# Tuning a minibinder against a DNA methylase domain protein

The surface this binder covered had an exposed strand edge, a hydrophobic patch along a helix, and a scattering of acidic side chains. It belonged to a DNA methylase adenine-specific domain-containing protein, of which the sequence here may be a single domain.

Target sequence: MKRDFALIKPNAETGEHEVMTITLFDNPTEADMAARAIYGATAYAKESSQYDVQLPAIVKEGTFYNYKMKELRGEDGKLSFVRVGETPAEYIPTPAEQIAELKKRNEELEEVLDQLVLKSLGGA

Starting binder, 82 residues: QTLEVILDGKVFSDGDEITVIDKDTGEKFRLVRRIPEKRGRKRPAFELRDKDGNKLRQIDQVPKDNAEETVYENLAFFLKNR

Structure prediction before any mutation:
Amino acid sequence: MKRDFALIKPNAETGEHEVMTITLFDNPTEADMAARAIYGATAYAKESSQYDVQLPAIVKEGTFYNYKMKELRGEDGKLSFVRVGETPAEYIPTPAEQIAELKKRNEELEEVLDQLVLKSLGGA
Amino acid sequence: QTLEVILDGKVFSDGDEITVIDKDTGEKFRLVRRIPEKRGRKRPAFELRDKDGNKLRQIDQVPKDNAEETVYENLAFFLKNR
Repeated sequence: MKRDFALIKPNAETGEHEVMTITLFDNPTEADMAARAIYGATAYAKESSQYDVQLPAIVKEGTFYNYKMKELRGEDGKLSFVRVGETPAEYIPTPAEQIAELKKRNEELEEVLDQLVLKSLGGA
Repeated sequence: QTLEVILDGKVFSDGDEITVIDKDTGEKFRLVRRIPEKRGRKRPAFELRDKDGNKLRQIDQVPKDNAEETVYENLAFFLKNR
């Protein structure tokens, strides 16, 4: 089963590890090879399937961060972009995790309902 | 704000495609723009398909300010390493 990988290139000018693209690969080894073949010997891959990575993004201390970009129009009419903030990419639960959470919540709701029914029967 | 992805001077909408040709073999492929509906955060930006419509690879995100170069770099790798 193919999984999402971010292909990451360290920027020599800034030292930041920039996410260049997000693409599907079968495994981390294939993804690493692709990163190096496309973006150079310092590039690498990091699986991103479980995180809401939105380009432009970086990796910092092993964590994906999404930048917010502001469009600027220069005096000559040319567009440029400036970073105005960064936030960690949000975790995306798997379908199995979502199902388990819903089941847990259903059990909790059933327990609450059972207590309410017992109170109604006993409170008369 | 309108999101545009431009390849070879064309603005691509969901489902639009172009023919991509492997220069070494002459083999033809279909590069398909995909913009999934509003659900989910994971969405392919482009799918590379063979002439019969089988999906070979996909690119899930490209940067807005470098989309064309990113697509071409990844396609070159995919075609060479398929």

All structures and binding effects described here were predicted by computation, and none was measured.

In the starting model, the binder's strand containing Q58, D60 and Q61 ran alongside target residues T21 to L24. Its helix laid F77 against the target's A34, A37 and I38, and F78 against T23 and F25. A script chose the substitutions, and each trial was built on the running best and compared with it.

## Trial 1: R41->K, I59->L, D60->Q

The binder's R41 formed salt bridges with the target's D52 and E90, while I59 only grazed the target strand. D60 paired its backbone with target I22 and sat near another acid, target D4.

The variant ranked lower than the starting design. It had no reliable pose from which to read contacts, so the loss could not be traced to any one substitution.

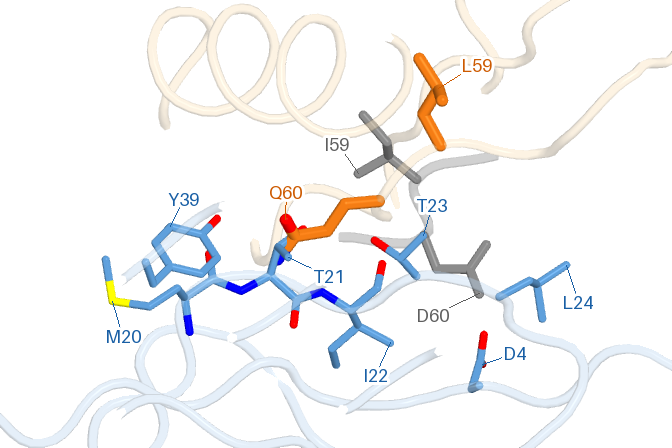
D60->Q and I59->L overlaid on the earlier pose near target D4 and T21 to L24, with old side chains gray, new ones orange and target residues blue. Here and below, any dashes link polar atoms that lie close in one sampled model; the discussion ignores those that don't recur across predictions.

## Trial 2: K42->I, Q61->H, F77->M

Binder K42 brushed target D4, and F77 rested on the target helix. Q61 was heavily engaged: it made backbone hydrogen bonds with the target's T21 and I22, packed against I22 and L55, and hydrogen-bonded to the backbone of V53 and L55.

This combination ranked lower, and its placement was uncertain. Two well-connected side chains had changed at once, and either could have mattered.

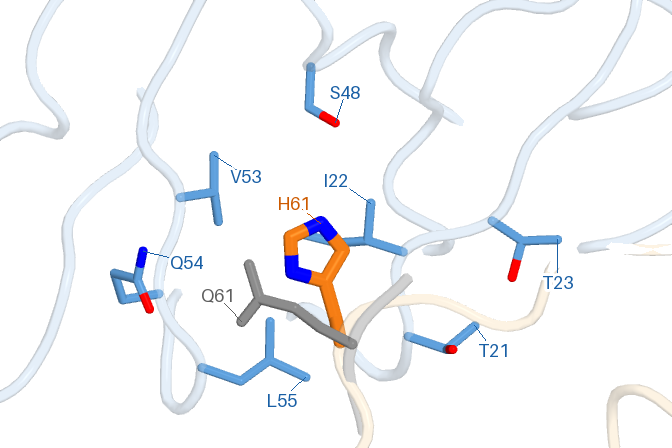
Q61->H superimposed on the earlier pose, among target T21, I22 and V53 to L55.

## Trial 3: Q58->I

The binder's Q58 packed against target L24. With isoleucine there, the design ranked lower and lacked a dependable pose. A hydrophobic residue beside a leucine sounds reasonable, but branching close to the backbone may have fitted less well than glutamine's flexible chain.

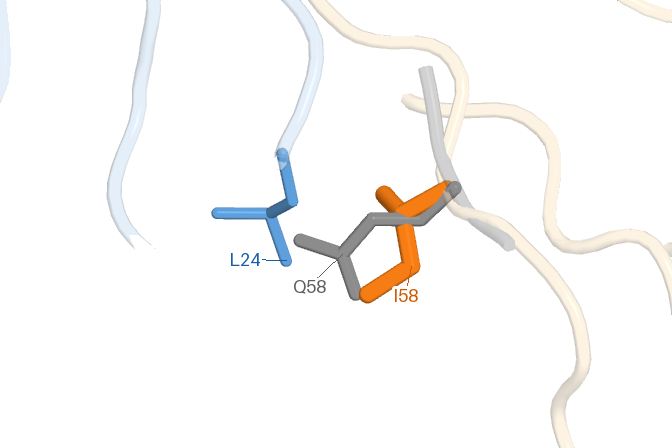
Q58->I beside target L24, shown on the earlier pose.

## Trial 4: Q58->E, Q61->H, V62->Y

These substitutions replaced the binder's Q58 on target L24, Q61 between target I22 and L55, and V62, which just reached L55.

The result was a lower rank, with no settled binding mode. Added negative charge near an acidic surface, a lost amide and a bulky new ring were all possible causes.

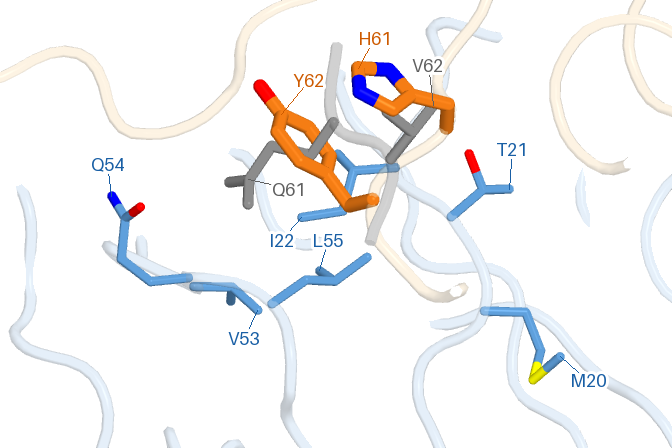
Q61->H and V62->Y placed on the earlier pose, near target M20 to I22 and V53 to L55.

## Trial 5: Q61->F

Here only binder Q61 changed, the residue linking the target's strand to its V53 to L55 loop. Phenylalanine ranked lower, and the model could not place the binder with confidence. The ring offered hydrophobic surface but no hydrogen-bonding groups, which suggested that this site needed more than packing.

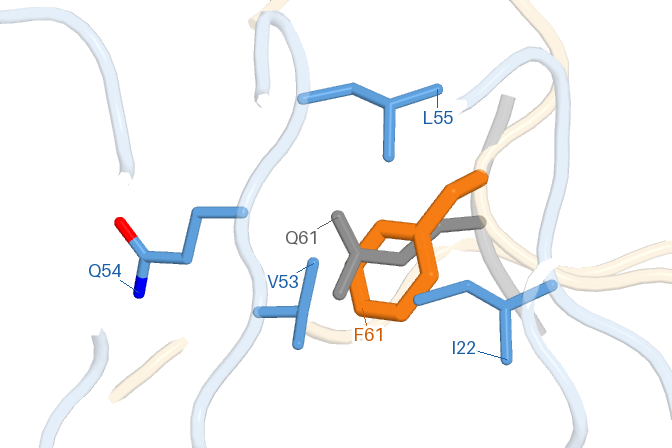
Q61->F with target I22, V53, Q54 and L55.

## Trial 6: Q58->N

Asparagine kept the amide of binder Q58, the neighbor of target L24, but shortened the chain by one carbon. The design ranked lower, without a trustworthy pose. Both single replacements here were shorter than glutamine, so reach may have mattered, though no contacts were available to confirm it.

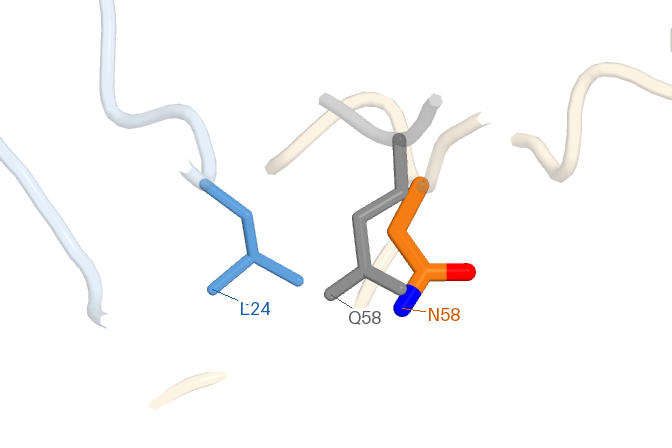
Q58->N next to target L24, overlaid on the earlier pose.

## Trial 7: D60->N

Binder D60 packed on target I22 and paired with its backbone, while holding a negative charge close to target D4.

The variant ranked higher and became the running best. N60 kept the I22 contacts and hydrogen-bonded to D4, and elsewhere binder R39 settled against target I92. The likely explanation was that an amide of nearly the same shape had turned repulsion into a favorable interaction. The glutamine in trial 1 had also removed the charge, but it was longer and came with other changes.

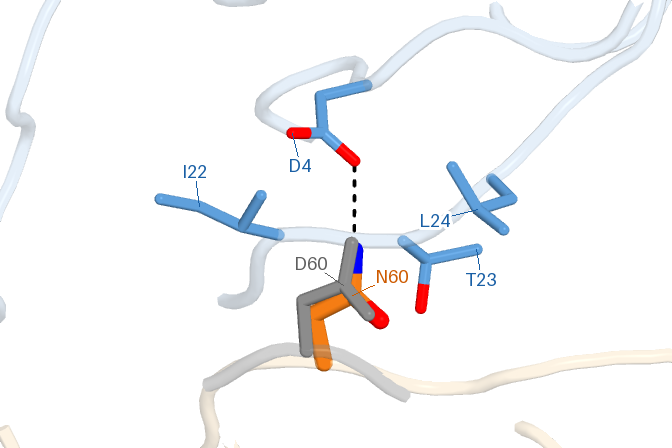
D60->N with target D4, I22, T23 and L24.

## Trial 8: R43->F, Q58->N, Q61->Y

In the new running best, binder R43 formed a salt bridge with target D4. Q58 packed on target L24 and paired with its backbone, and Q61 still linked the target's strand and loop.

This design ranked far lower and had no reliable pose. It gave up a charge pair and altered two glutamines that had already proved sensitive, so the damage may have been shared.

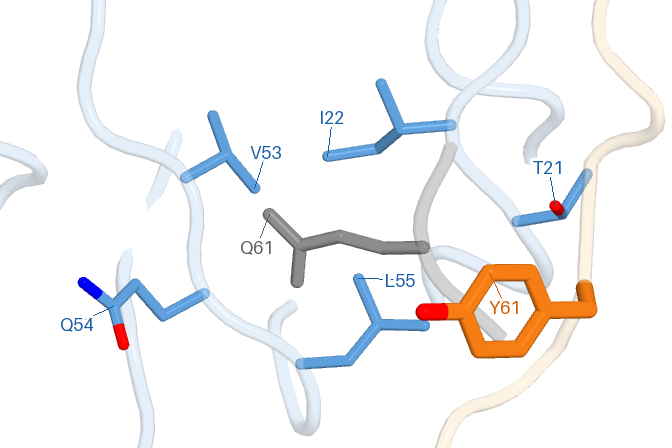
Q61->Y on the earlier pose, surrounded by target T21, I22 and V53 to L55.

## Trial 9: R39->Y, R43->I, V62->T

The binder's R39 lay against target I92, R43 paired with target D4, and V62 lightly touched target T21 and L55.

The rank fell far lower, and the binder's position became uncertain. Removing two positive charges facing an acidic surface was a plausible cause, though neither was tested separately here.

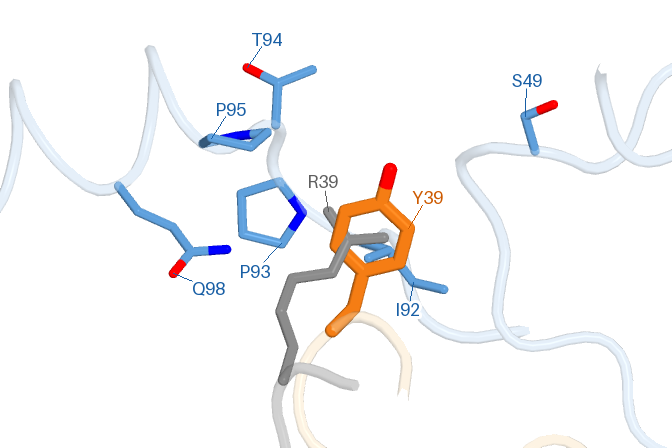
R39->Y superimposed on the earlier pose, near target S49, I92 to P95 and Q98.

## Trial 10: Q61->D, V62->A, E73->G

Alongside Q61, with its hydrogen bonds to the target's loop, this trial changed two marginal binder contacts: V62 near target T21 and L55, and E73 near target I38 and Y39.

The variant ranked far lower, with no convincing pose. Aspartate is shorter than glutamine and lacks its side-chain hydrogen-bond donor, while glycine tends to destabilize helices. Either could have contributed.

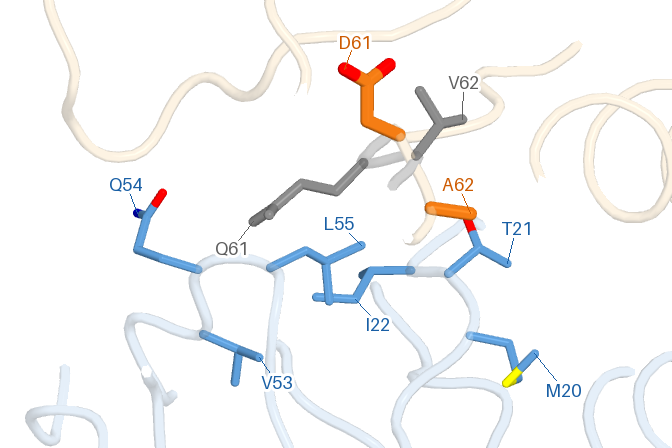
Q61->D and V62->A beside target M20 to I22 and V53 to L55.

## Trial 11: Q58->W, Q61->R, P63->S

Binder Q58 sat on target L24, while Q61 and P63 both packed against target L55. Replacing all three gave a design that ranked far lower and could not be placed reliably. Larger side chains may have crowded the paired strands, and losing proline may have loosened the following loop.

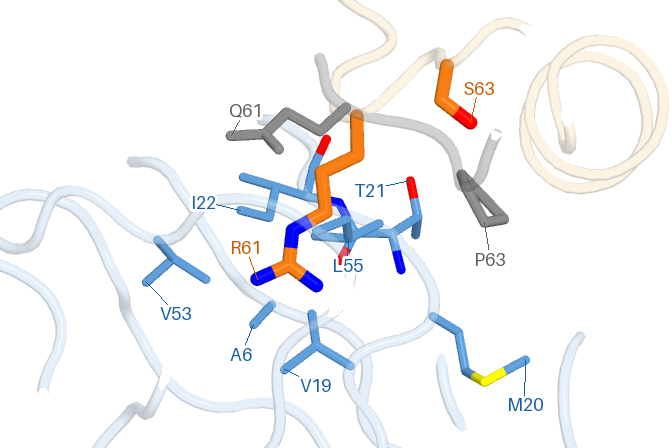
Q61->R and P63->S overlaid on the earlier pose, near target V19 to I22, V53 and L55.

## Trial 12: R33->M, K51->A, E73->L

Neither R33 nor K51 of the binder made steady contact with the target. E73, on the binder's helix, only skimmed target I38 and Y39.

Together the substitutions ranked higher, and all three were carried forward. L73 packed on target I38, while M33 and A51 stayed out of contact. Binder R39 also gained salt bridges with target D52 and E90. Leucine probably suited the hydrophobic helix face better than glutamate, but its share of the gain was not isolated.

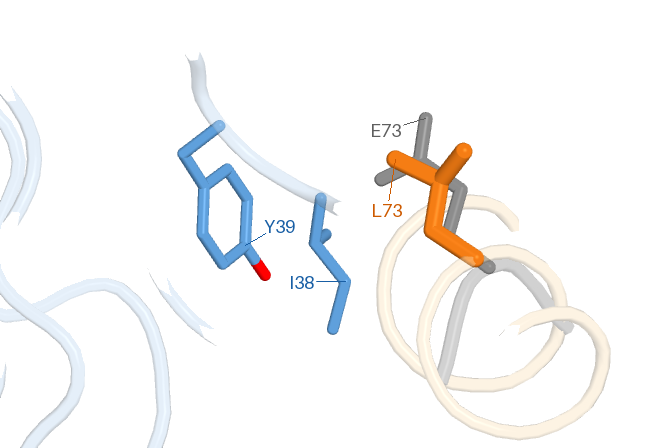
E73->L beside target I38 and Y39.

## Trial 13: R39->K, L73->K, N74->G

Binder R39 now touched target D52, E90 and I92, and L73 covered target I38. N74, initially hydrogen-bonded to target Y39, made only faint contacts around T21 and I38.

This set ranked far lower and left the pose unresolved. A charge on the hydrophobic patch, a glycine in the helix, or the loss of arginine's broad hydrogen-bonding tip could each have been responsible.

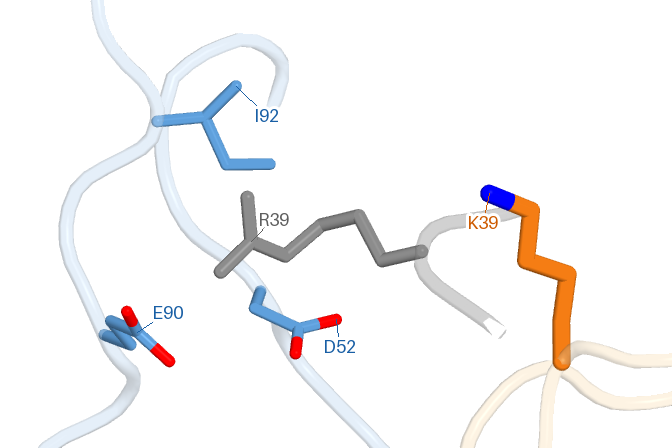
R39->K shown on the earlier pose with target D52, E90 and I92.

## Trial 14: K38->A

The binder's K38 reached from a loop to form a salt bridge with target D4. Alanine ranked lower and made no lasting contact with the target. As the only change, it suggested that this charge pair contributed to predicted binding.

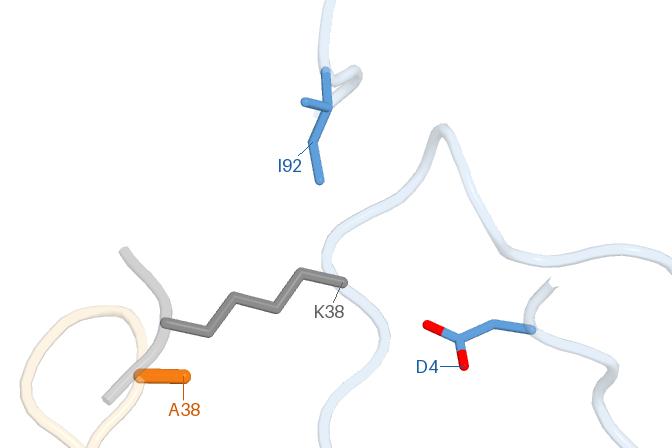
K38->A with target D4 and I92.

## Trial 15: R43->P

In the running best, binder R43 packed on target Q54 and hydrogen-bonded both to it and to the backbone of L55.

With proline, the design ranked far lower. P43 had no steady target contact, and binder R39 lost its salt bridges with target D52 and E90, although binder K42 picked one up with D52. Proline probably both removed useful hydrogen bonds and distorted its strand, shifting the nearby loop.

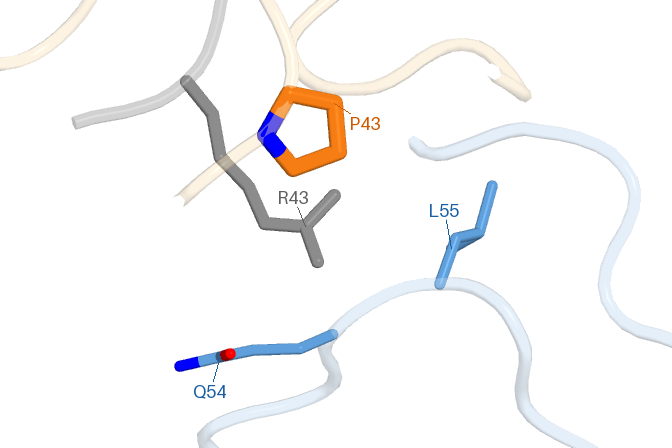
R43->P near target Q54 and L55.

## Trial 16: N74->L

Binder N74 sat loosely among the target's L7, T21, T23, I38 and Y39. The leucine variant ranked higher and took over as the running best.

L74 packed against target T21 and I38, while binder F77 gave up its own contact with I38. A nonpolar side chain of similar size seemed to fill this largely hydrophobic space better than the amide had, and leucine also favors helices.

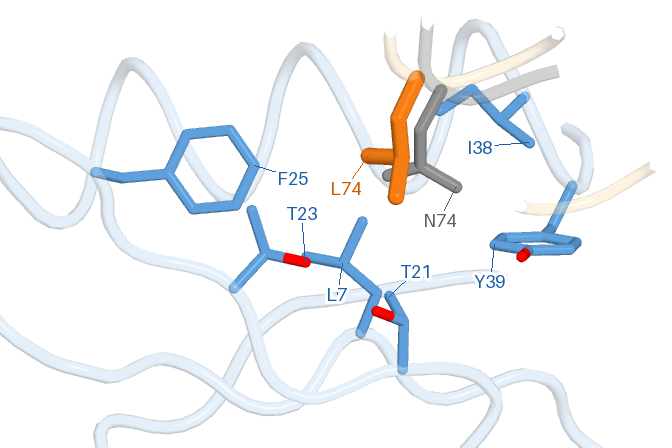
N74->L among target L7, T21, T23, F25, I38 and Y39.

## Trial 17: N60->Q, Q61->E, F77->G

Binder N60 hydrogen-bonded to target D4, Q61 held the backbone of target V53 and L55, and F77 covered target M33, A34 and A37.

The variant ranked far lower, with no dependable pose. Glutamate kept the shape of Q61 but lost its donor group, and glycine removed an entire aromatic contact. Their effects could not be separated from that of lengthening N60.

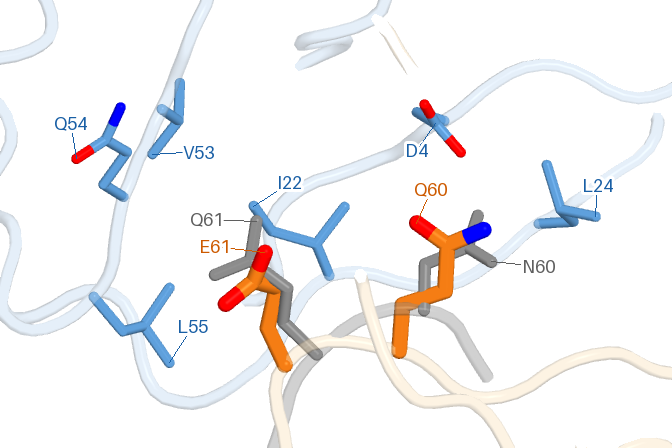
Q61->E and N60->Q with target D4, I22, L24 and V53 to L55.

## Trial 18: R43->P, A45->R, N60->S

The binder's R43 hydrogen-bonded to target Q54 and L55, A45 had no steady partner, and N60 engaged target D4 and I22.

This design ranked lower. S60 preserved the contacts of N60, but neither P43 nor R45 engaged the target, and binder R39 lost its hold on target D52 and I92. Proline was the likely culprit, given trial 15, although the contacts did not explain why this drop was milder.

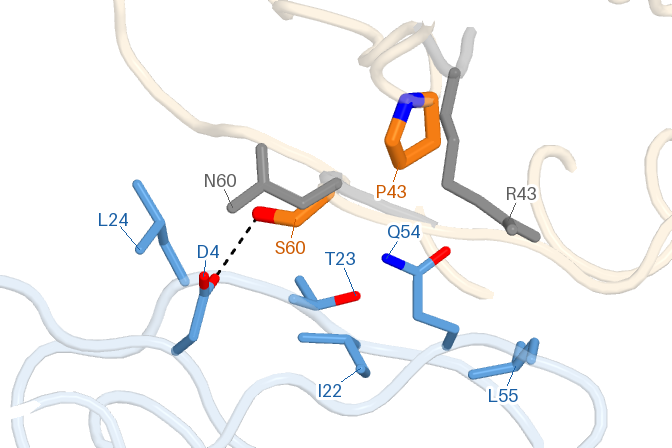
N60->S and R43->P with target D4, I22 to L24, Q54 and L55.

## Trial 19: Q61->H

Histidine alone replaced binder Q61, which still packed between target I22 and L55 and hydrogen-bonded to both strand and loop.

It ranked far lower. H61 kept the packing and the backbone bonds to target T21 and I22, but lost the hydrogen bonds to V53 and L55. Binder R43 also lost its bond to L55, and R39 its packing on target D52, while binder T70 gained contact with T21. Glutamine's amide apparently fitted the loop backbone in a way the ring could not.

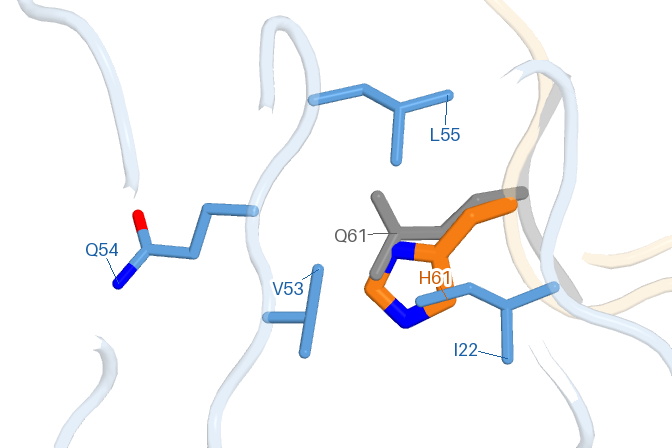
Q61->H with target I22, V53, Q54 and L55.

## What this target wants from a binder

The best design came from trial 16 and carried R33->M, K51->A, D60->N, E73->L and N74->L. It ranked far higher than the start and had a confidently predicted interface.

Final binder: QTLEVILDGKVFSDGDEITVIDKDTGEKFRLVMRIPEKRGRKRPAFELRDADGNKLRQINQVPKDNAEETVYLLLAFFLKNR

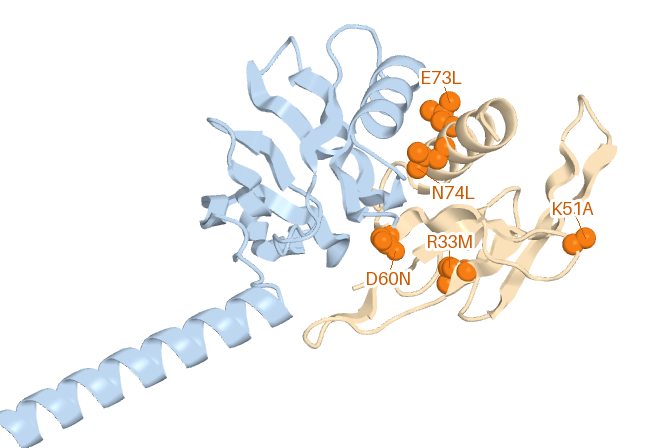
The whole final complex, with the target pale blue, the binder pale orange and side chains that differ from the start as orange spheres.

The predictions favored a binder strand paired with the target's I22 and L24. Along it, they favored glutamine at 58 against L24, a small neutral polar residue such as asparagine at 60 facing D4, and glutamine at 61 to reach the backbone of V53 and L55. Every variant that replaced either glutamine ranked lower.

On the binder's helix, the models favored hydrophobic side chains, with leucines at 73 and 74 around target I38. F77 lay over target M33, A34 and A37, and F78 over T23 and F25, though neither phenylalanine was tested alone.

Around the edges, the predictions favored keeping positive residues. Single substitutions supported binder K38, which had paired with target D4, and R43, which bonded to target Q54 and L55. In the final model, binder R39 and R41 also paired with target D52, and R57 with target E30. The things to avoid, by these predictions, were a negative charge at binder position 60, proline at 43, and any side chain at 61 that gave up glutamine's hydrogen bonds to the target loop.